The target is a NadR/Ttd14 AAA domain-containing protein from Flavobacteriales, and the sequence used here may be just one domain of it.

Target sequence: MTSLDNPATSHKFRRIVLTGTECSGKSTLATRLADHLAWPLVDEAARQHPDVLQQTVSLDTFDDLHDIQTRACVEAHHAGSAGVVCDTGDVVLGIWSSVVLGQPWHPLSAPWPAVDLYLLCPPLTQWEPDPLRTMPSLEDRMALHRTYESALRHRPHLVVQGNTPEERLEHLLNQWPW

Starting minibinder, 70 residues: MEEAVAILKDLLKDPSQLKKLVDEFLRRGFTVEDFNEAVRQVSKQNGGKYSVQQFQALVNFTAKIKAAAN

The predicted pose of the binder on its target:
């Protein structure tokens, strides 16, 4: 499958992926960005996956989530959208797989469509306590953030700036490359 | 290795003990490679299936021990 975005034109289909640690505000930012662009949003499929709901997550689960995300992006392209915004993507699946197996799950040849820009959301320094969740400390979340930075070092990405989700959207739109 | 596996099993039983178990793991001189091997052994025993909380704990554990190793 070849990319339809090979020509240097002003009307390429673009895939944008938001990624980052827990408590980074990426889902809120993804929603607001998709609304701003009038592009479809591909939600984090893990929330509805049967294996996640049944607490029986495996490497097969990650493969399935990857396929679900790919199909949603292809559908957006075939529907004629100028792009798609994805709430998470292949990087988190690769990180989780590599931790469990000691090998990256993420293949070198990314599924079509390729990701045109990753938006890495650093941890938010102010988050609401959730007494029903065990939340890692900011220091721990920053350690994981560095893992994301390493995974993205050879991929097109921006590190999202700002201390609140609203500030982050403003900064992102000022940096918007298209 | 049995000690590293025991720490991992404690983490999977009660992920809220992440910080305590990371500190114990590092105090004993275990490395990221030791943790990866412990995970591989447990995965063979449980068919490679974990809860979301267990996966999150494994990822966070690895990130913390990598950070300590610089």
């Amino acid at each position: 499958m070849t990319s339809l975005d090979n020509p240097a034109t002003s009307h390429k289909f673009r895939r944008i992926v938001l990624t980052g640690t827990e408590c980074s505000g990426k889902s809120t930012l993804a929603t607001r960005l998709a609304d701003h662009l009038a592009w479809p949003l591909v939600d984090e499929a893990a929330r509805q996956h049967p294996d996640v709901l049944q607490q029986t997550v495996s490497l097969d689960t990650f493969d399935d989530l990857h396929d679900i995300q790919t199909r949603a992006c292809v559908e957006a392209h075939h529907a004629g959208s100028a792009g798609v915004v994805c709430d998470t993507g292949d990087v988190v699946l690769g990180i989780w797989s590599s931790v469990v197996l000691g090998q990256p799950w993420h293949p070198l040849s990314a599924p079509w469509p390729a990701v045109d820009l990753y938006l890495l959301c650093p941890p938010l320094t102010q988050w609401e306590p959730d007494p029903l969740r065990t939340m890692p400390s900011l220091e721990d979340r920053m350690a994981l953030h560095r893992t994301y930075e390493s995974a993205l070092r050879h991929r097109p990405h921006l590190v999202v700036q700002g201390n609140t989700p609203e500030e982050r959207l403003e900064h992102l739109l000022n940096q918007w490359p298209w | 290795m049995e000690e590293a596996v025991a720490i991992l099993k404690d983490l999977l039983k009660d992920p809220s003990q992440l910080k305590k178990l990371v500190d114990e793991f590092l105090r004993r001189g275990f490395t990221v490679e030791d943790f990866n091997e412990a995970v591989r052994q447990v995965s063979k025993q449980n068919g490679g299936k974990y809860s979301v909380q267990q996966f999150q704990a494994l990822v966070n554990f690895t990130a913390k021990i990598k950070a300590a190793a610089n």

The site centers on a hydrophobic stretch of target helix bearing Ile95, Trp96, Val99 and Val100. It extends to a target loop running from Gln55 to Ser58 and to a helical surface carrying Asp140, Ala143 and Leu144. The binder covers it with helix 4, the preceding loop and part of helix 3. All structures and binding effects described here are computed, and however reasonable they look, none has been measured.

## Mutant 1: position 59

Val59→Tyr ranks far lower than the starting design. The valine, on binder helix 4, sits against target Trp96, Val99 and Leu144, whereas the tyrosine mutant has no reliably modelled pose. A polar hydroxyl at the end of a long ring may be hard to accommodate in this greasy patch.

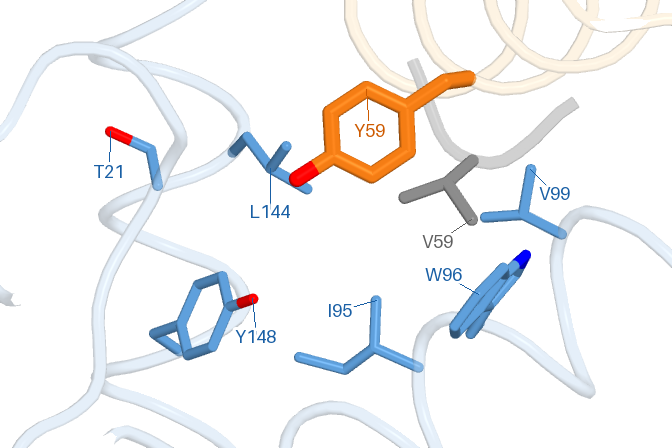
Val59→Tyr near target Trp96, Val99 and Leu144, with the old side chain gray, the new one orange and target residues blue. Only one of the repeated predictions is pictured each time, with dashes for its possible hydrogen bonds; the text counts only contacts that most of the models share.

## Mutant 2: positions 50 and 60

With Tyr50→Ile/Asn60→Gln, predicted binding is much weaker. Binder Tyr50, in the loop, makes a backbone-to-backbone hydrogen bond with target Val57 and rests on target Val100, while Asn60 on helix 4 only grazes the target. The mutant cannot be placed with confidence. Losing the ring is the likelier cause, but the swaps are not separated.

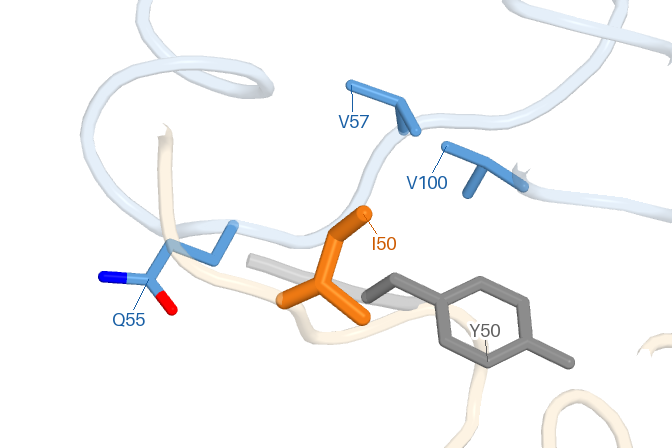
Tyr50→Ile beside target Gln55, Val57 and Val100.

## Mutant 3: positions 36 and 50

Asn36→Tyr/Tyr50→His is predicted to impair binding severely. Asn36 on binder helix 3 originally lies against target Gly102, and no dependable pose emerges after the swaps. Tyrosine could crowd that spot, or the smaller, more polar histidine could be a poor partner for target Val100.

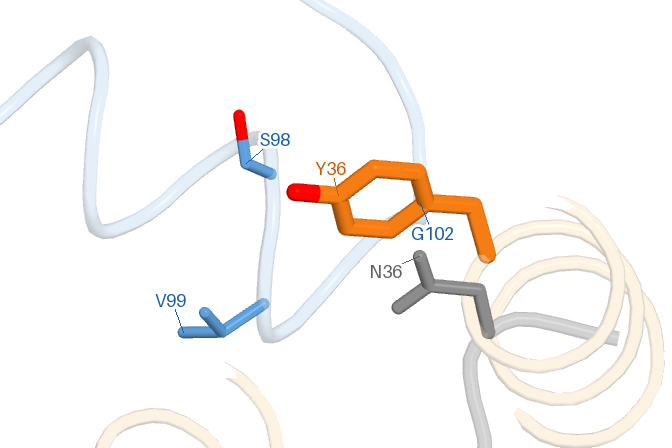
Asn36→Tyr with target Ser98, Val99 and Gly102.

## Mutant 4: position 59

The predicted effect of Val59→His is negative. Histidine keeps target Val99 and Leu144, loses Trp96, reaches Ala143 and hydrogen-bonds to Thr147. The binder shifts, and although it picks up contacts elsewhere, its Tyr50 loses the backbone bond to target Val57 and its Val52 leaves the target's own Val52. Satisfying a polar ring here seems to pull the binder out of register.

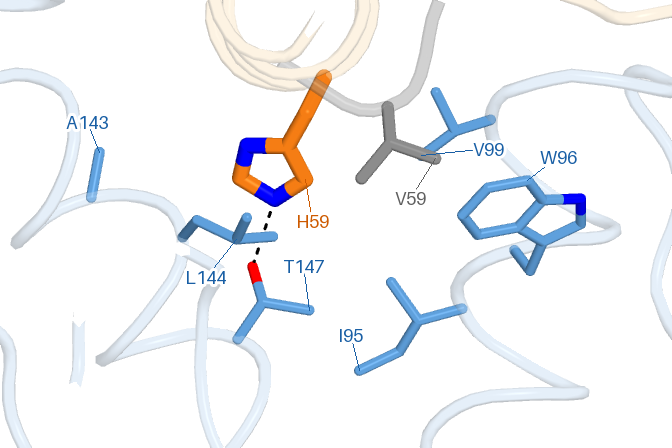
Val59→His among target Trp96, Val99, Ala143, Leu144 and Thr147.

## Mutant 5: position 55

Phe55→Ile is predicted to strengthen binding greatly, and the mutant becomes the running best. On helix 4, isoleucine keeps the phenylalanine's contacts with target Val57, Phe62 and Trp96 but gives up Val100. Binder Lys49 now meets target Thr56, binder Leu58 meets target Val99, and binder Val59 trades target Trp96 for Ile95. A more compact hydrophobic side chain probably lets the neighboring residues settle closer.

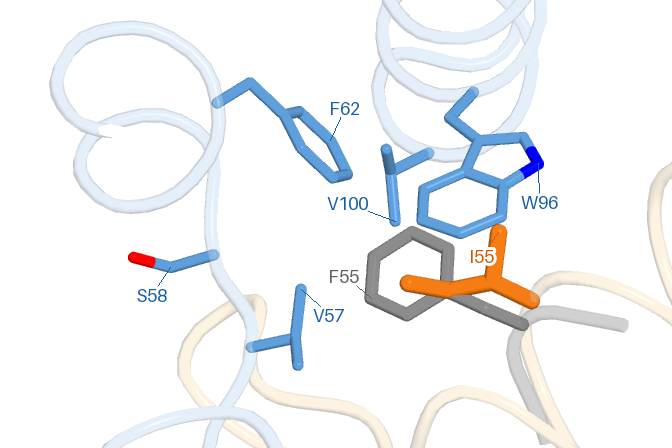
Phe55→Ile with target Val57, Phe62, Trp96 and Val100.

## Mutant 6: position 55

Ile55→Gln ranks far lower than the running best. Isoleucine nestles among target Val57, Phe62 and Trp96, and with glutamine there is no convincing bound arrangement. An amide in this pocket would presumably shed water without finding good hydrogen-bond partners.

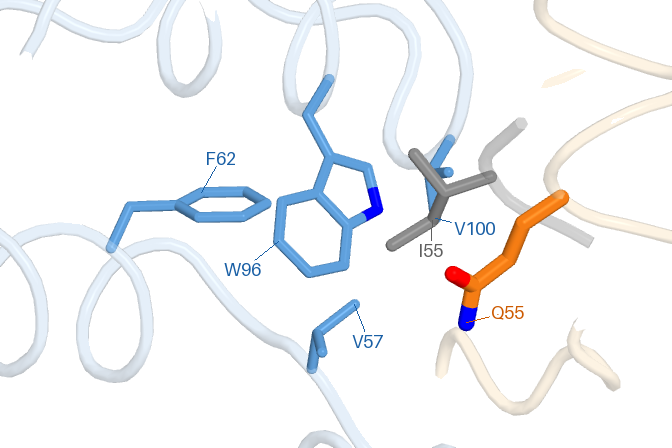
Ile55→Gln beside target Val57, Phe62 and Trp96.

## Mutant 7: position 19

Lys19→Arg leaves predicted binding about the same and is not carried forward. The lysine on binder helix 2 has no consistent target contact, while arginine hydrogen-bonds to target Ser137 and forms a salt bridge with target Asp140. Polar contacts at the rim may do little more than replace interactions with water.

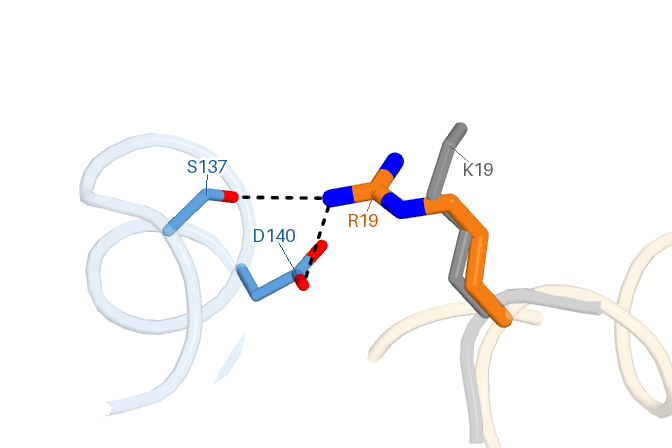
Lys19→Arg with target Ser137 and Asp140.

## Mutant 8: positions 50 and 55

Tyr50→Val/Ile55→Trp has a strongly negative predicted effect. The binder's placement becomes uncertain, so its new contacts are unknown. Valine removes the ring that rests on target Val100, and tryptophan may overfill the pocket lined by target Val57, Phe62 and Trp96. Either could account for the drop.

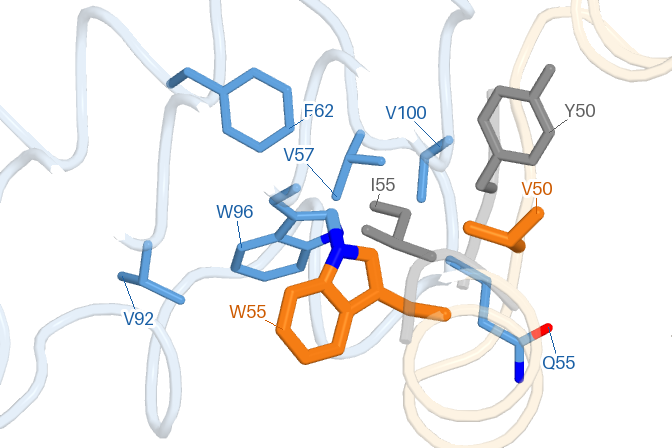
Tyr50→Val/Ile55→Trp near target Val57, Phe62, Trp96 and Val100.

## Mutant 9: positions 40 and 55

Predicted binding is far weaker for Arg40→Val/Ile55→Arg. Arg40 on binder helix 3 hydrogen-bonds to the backbone of target Gly102, which a valine side chain cannot do. The other swap brings a charge to the hydrophobic pocket that holds binder Ile55. No trustworthy pose results, and both changes may contribute.

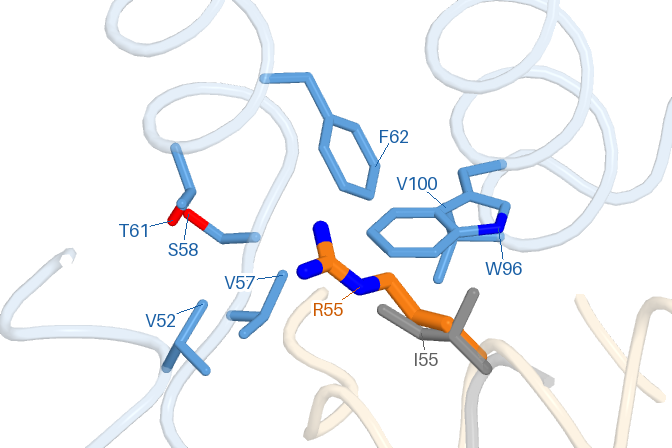
Ile55→Arg, laid onto the earlier design's pose, with target Val57, Phe62, Trp96 and Val100.

## Mutant 10: position 48

Gly48→Pro ranks about level with the running best, which keeps its glycine. Either residue in this binder loop only brushes target Val57 and Ser58. The loop apparently accepts a more rigid residue without gaining from it.

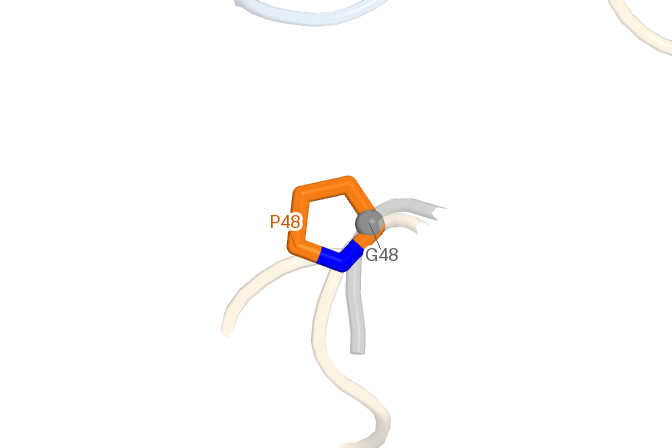
Gly48→Pro, with no target residue near enough to be drawn.

## Mutant 11: positions 64 and 66

Lys64→Ile/Lys66→Glu is predicted to improve binding, and both helix 4 swaps join Ile55 in the running best. Isoleucine still lies against target Asp140, though the lysine's salt bridge is gone. Binder Lys66 has no regular partner, and its replacement just skims target Thr147. Elsewhere, binder Ser16 gains a contact with target Thr134. These contacts do not readily explain the gain, and neither swap can be credited alone.

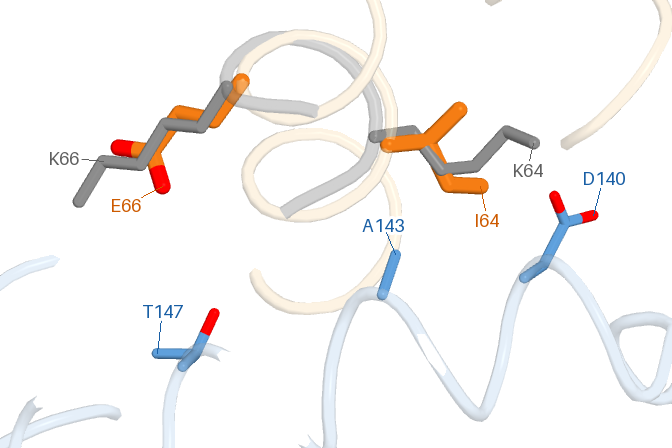
Lys64→Ile/Lys66→Glu with target Asp140, Ala143 and Thr147.

## Mutant 12: position 56

Gln56→Tyr is predicted to weaken binding sharply. The glutamine on helix 4 sits against target Glu22, to which it hydrogen-bonds in the starting design. The tyrosine mutant finds no well-defined pose, suggesting that a bulky, rigid ring fits poorly where a slim, flexible amide does well.

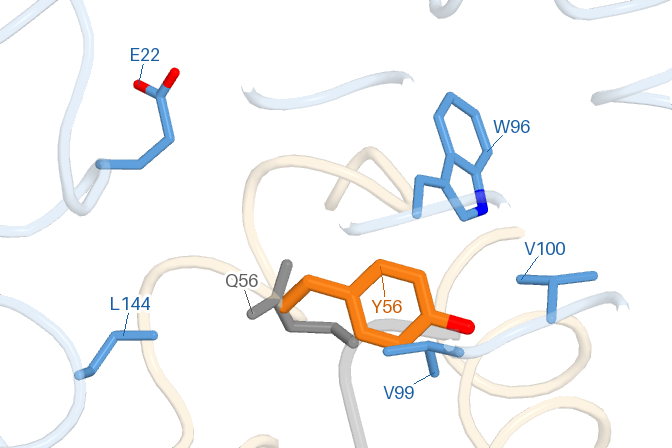
Gln56→Tyr near target Glu22, Trp96 and Leu144.

## Mutant 13: positions 49 and 50

Lys49→Tyr/Tyr50→Lys ranks much lower. In the binder loop, Tyr49 keeps the contact with target Thr56 and adds Ser58. Lys50 preserves the backbone bond to target Val57 but no longer covers Val100. The backbone bond thus seems insufficient by itself, although the cost could come from losing the ring at 50, the charge at 49, or both.

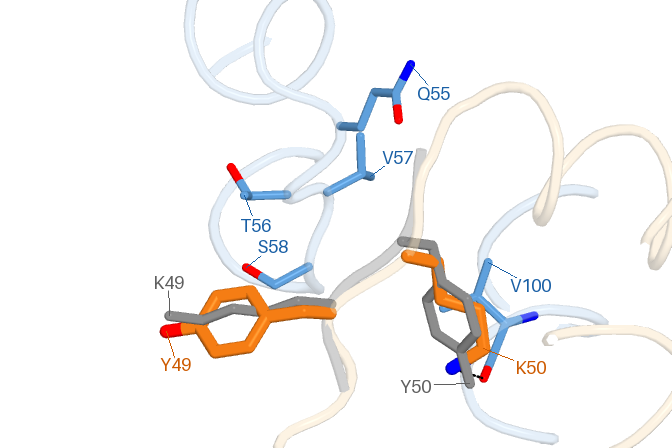
Lys49→Tyr/Tyr50→Lys with target Thr56, Val57, Ser58 and Val100.

## Mutant 14: position 49

For Lys49→Asp, the predicted effect is large and negative. The lysine leans on target Thr56, and the aspartate mutant cannot be positioned reliably. Aspartate is shorter, reverses the charge and may alter the loop's shape next to binder Tyr50. Which of these matters most is unresolved.

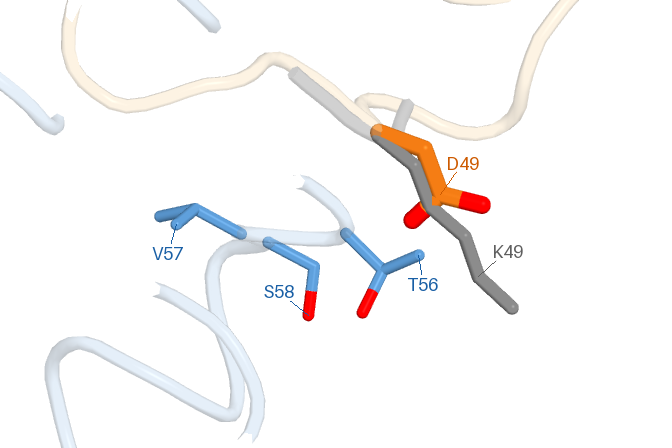
Lys49→Asp, superimposed on the earlier design's pose, with target Thr56, Val57 and Ser58.

## Mutant 15: positions 52 and 58

Val52→Met/Leu58→Ile makes little difference to predicted binding and is not kept. On helix 4, methionine retains target Val52 and Trp96 and also reaches Val57, while isoleucine touches target Val99 as leucine does. Binder Arg40 gains packing against target Gly102, but binder Val39 loses target Val100. These hydrophobic replacements appear to be an even trade.

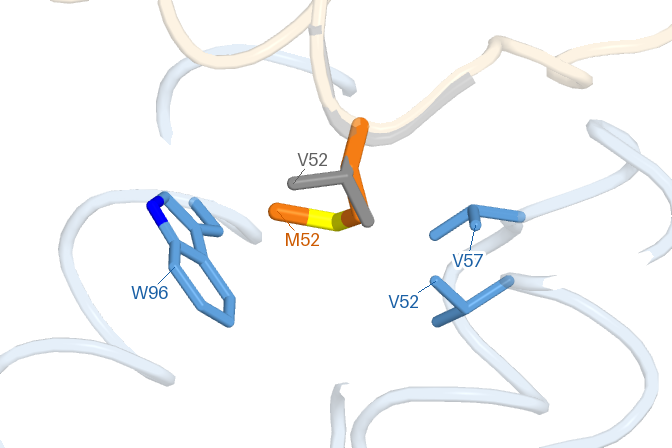
The binder's Val52→Met with target Val52, Val57 and Trp96.

## Mutant 16: positions 36 and 39

Predicted binding is weaker with Asn36→Ser/Val39→Thr. Both helix 3 positions lose contact with target Gly102, though threonine stays on target Val100. Binder Arg40 also loses its hydrogen bond to Gly102, and binder Ile55 and Gln56 part from target Phe62 and Glu22, respectively. New contacts along target Val99 to Leu101 do not seem to compensate. Helix 3's hold on the Gly102 loop may help seat helix 4.

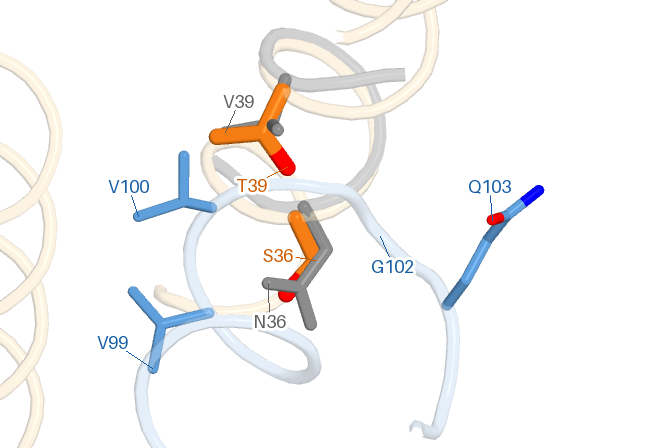
Asn36→Ser/Val39→Thr beside target Val100, Gly102 and Gln103.

## Mutant 17: positions 50 and 60

The predicted effect of Tyr50→Phe/Asn60→Leu is roughly neutral, so the running best stands. Phenylalanine keeps both the backbone bond to target Val57 and the contact with Val100, which suggests that the tyrosine's hydroxyl is dispensable. Leucine meets target Pro136 and Asp140, where asparagine makes only glancing contacts, while binder Ser16 loses target Thr134.

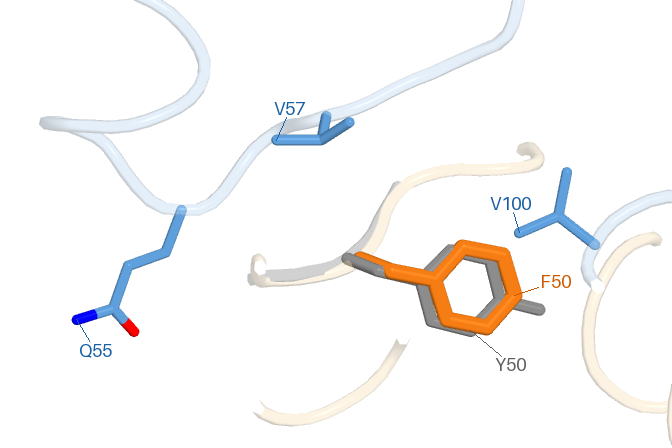
Tyr50→Phe with target Gln55, Val57 and Val100.

## Mutant 18: positions 59 and 62

Val59→Phe/Thr62→Leu ranks about the same and is not adopted. Phenylalanine keeps target Ile95, Val99 and Leu144 and extends to Thr147 and Tyr148. Binder position 62, a turn further along helix 4, hardly reaches target Val99 with either residue. Since a ring fits at 59, at least in this pairing, polarity is a better explanation than size for the tyrosine and histidine results.

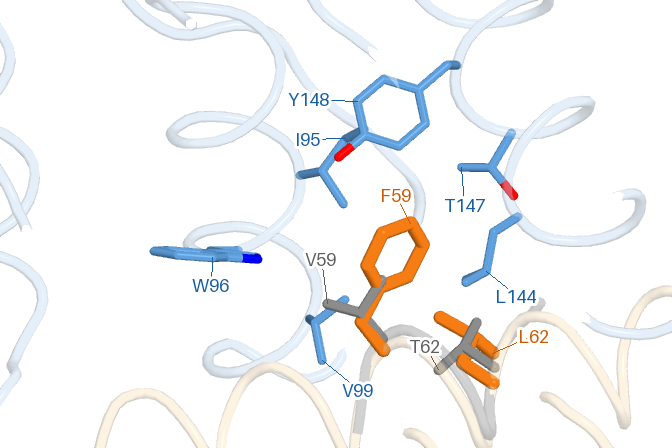
Val59→Phe/Thr62→Leu among target Ile95, Val99, Leu144, Thr147 and Tyr148.

## The highest-ranked design

The best design overall carries Phe55→Ile/Lys64→Ile/Lys66→Glu. It ranks far higher than the start, and its interface is modelled with confidence.

Final sequence: MEEAVAILKDLLKDPSQLKKLVDEFLRRGFTVEDFNEAVRQVSKQNGGKYSVQQIQALVNFTAIIEAAAN

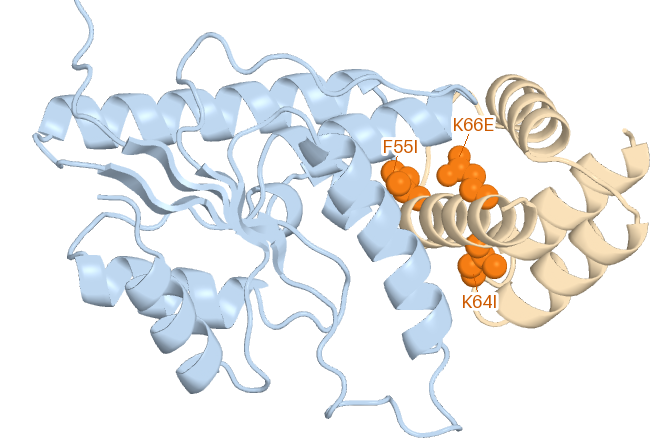
The whole final complex, with the target pale blue, the binder pale orange and the side chains that differ from the start as orange spheres.

## What this target wants from a binder

The predictions favor a hydrophobic face on binder helix 4, built from positions 52, 55, 58, 59 and 63. The clearest preference is for a compact isoleucine at 55, against target Val57, Phe62 and Trp96. Phenylalanine and glutamine rank far lower there, as do pairs containing tryptophan or arginine. Position 59 suits valine and appears to accept phenylalanine, but polar rings are disfavored. At 56, glutamine is strongly preferred to tyrosine.

In the binder loop, the predictions favor lysine over aspartate at 49, and tyrosine or phenylalanine at 50, covering target Val100 while the backbone pairs with target Val57. The evidence for position 50 comes entirely from paired swaps. On helix 3, they favor keeping Asn36, Val39 and Arg40 around target Gly102.

Toward the binder's C-terminus, Ile64 and Glu66 together rank above the original lysines. Extra contacts from positions 19, 52 or 60 bring no clear predicted gain in the mutants tried. The main things to avoid are polar groups in the hydrophobic center, excess bulk at 55 and 56, and swaps that loosen the supporting loop or helix 3.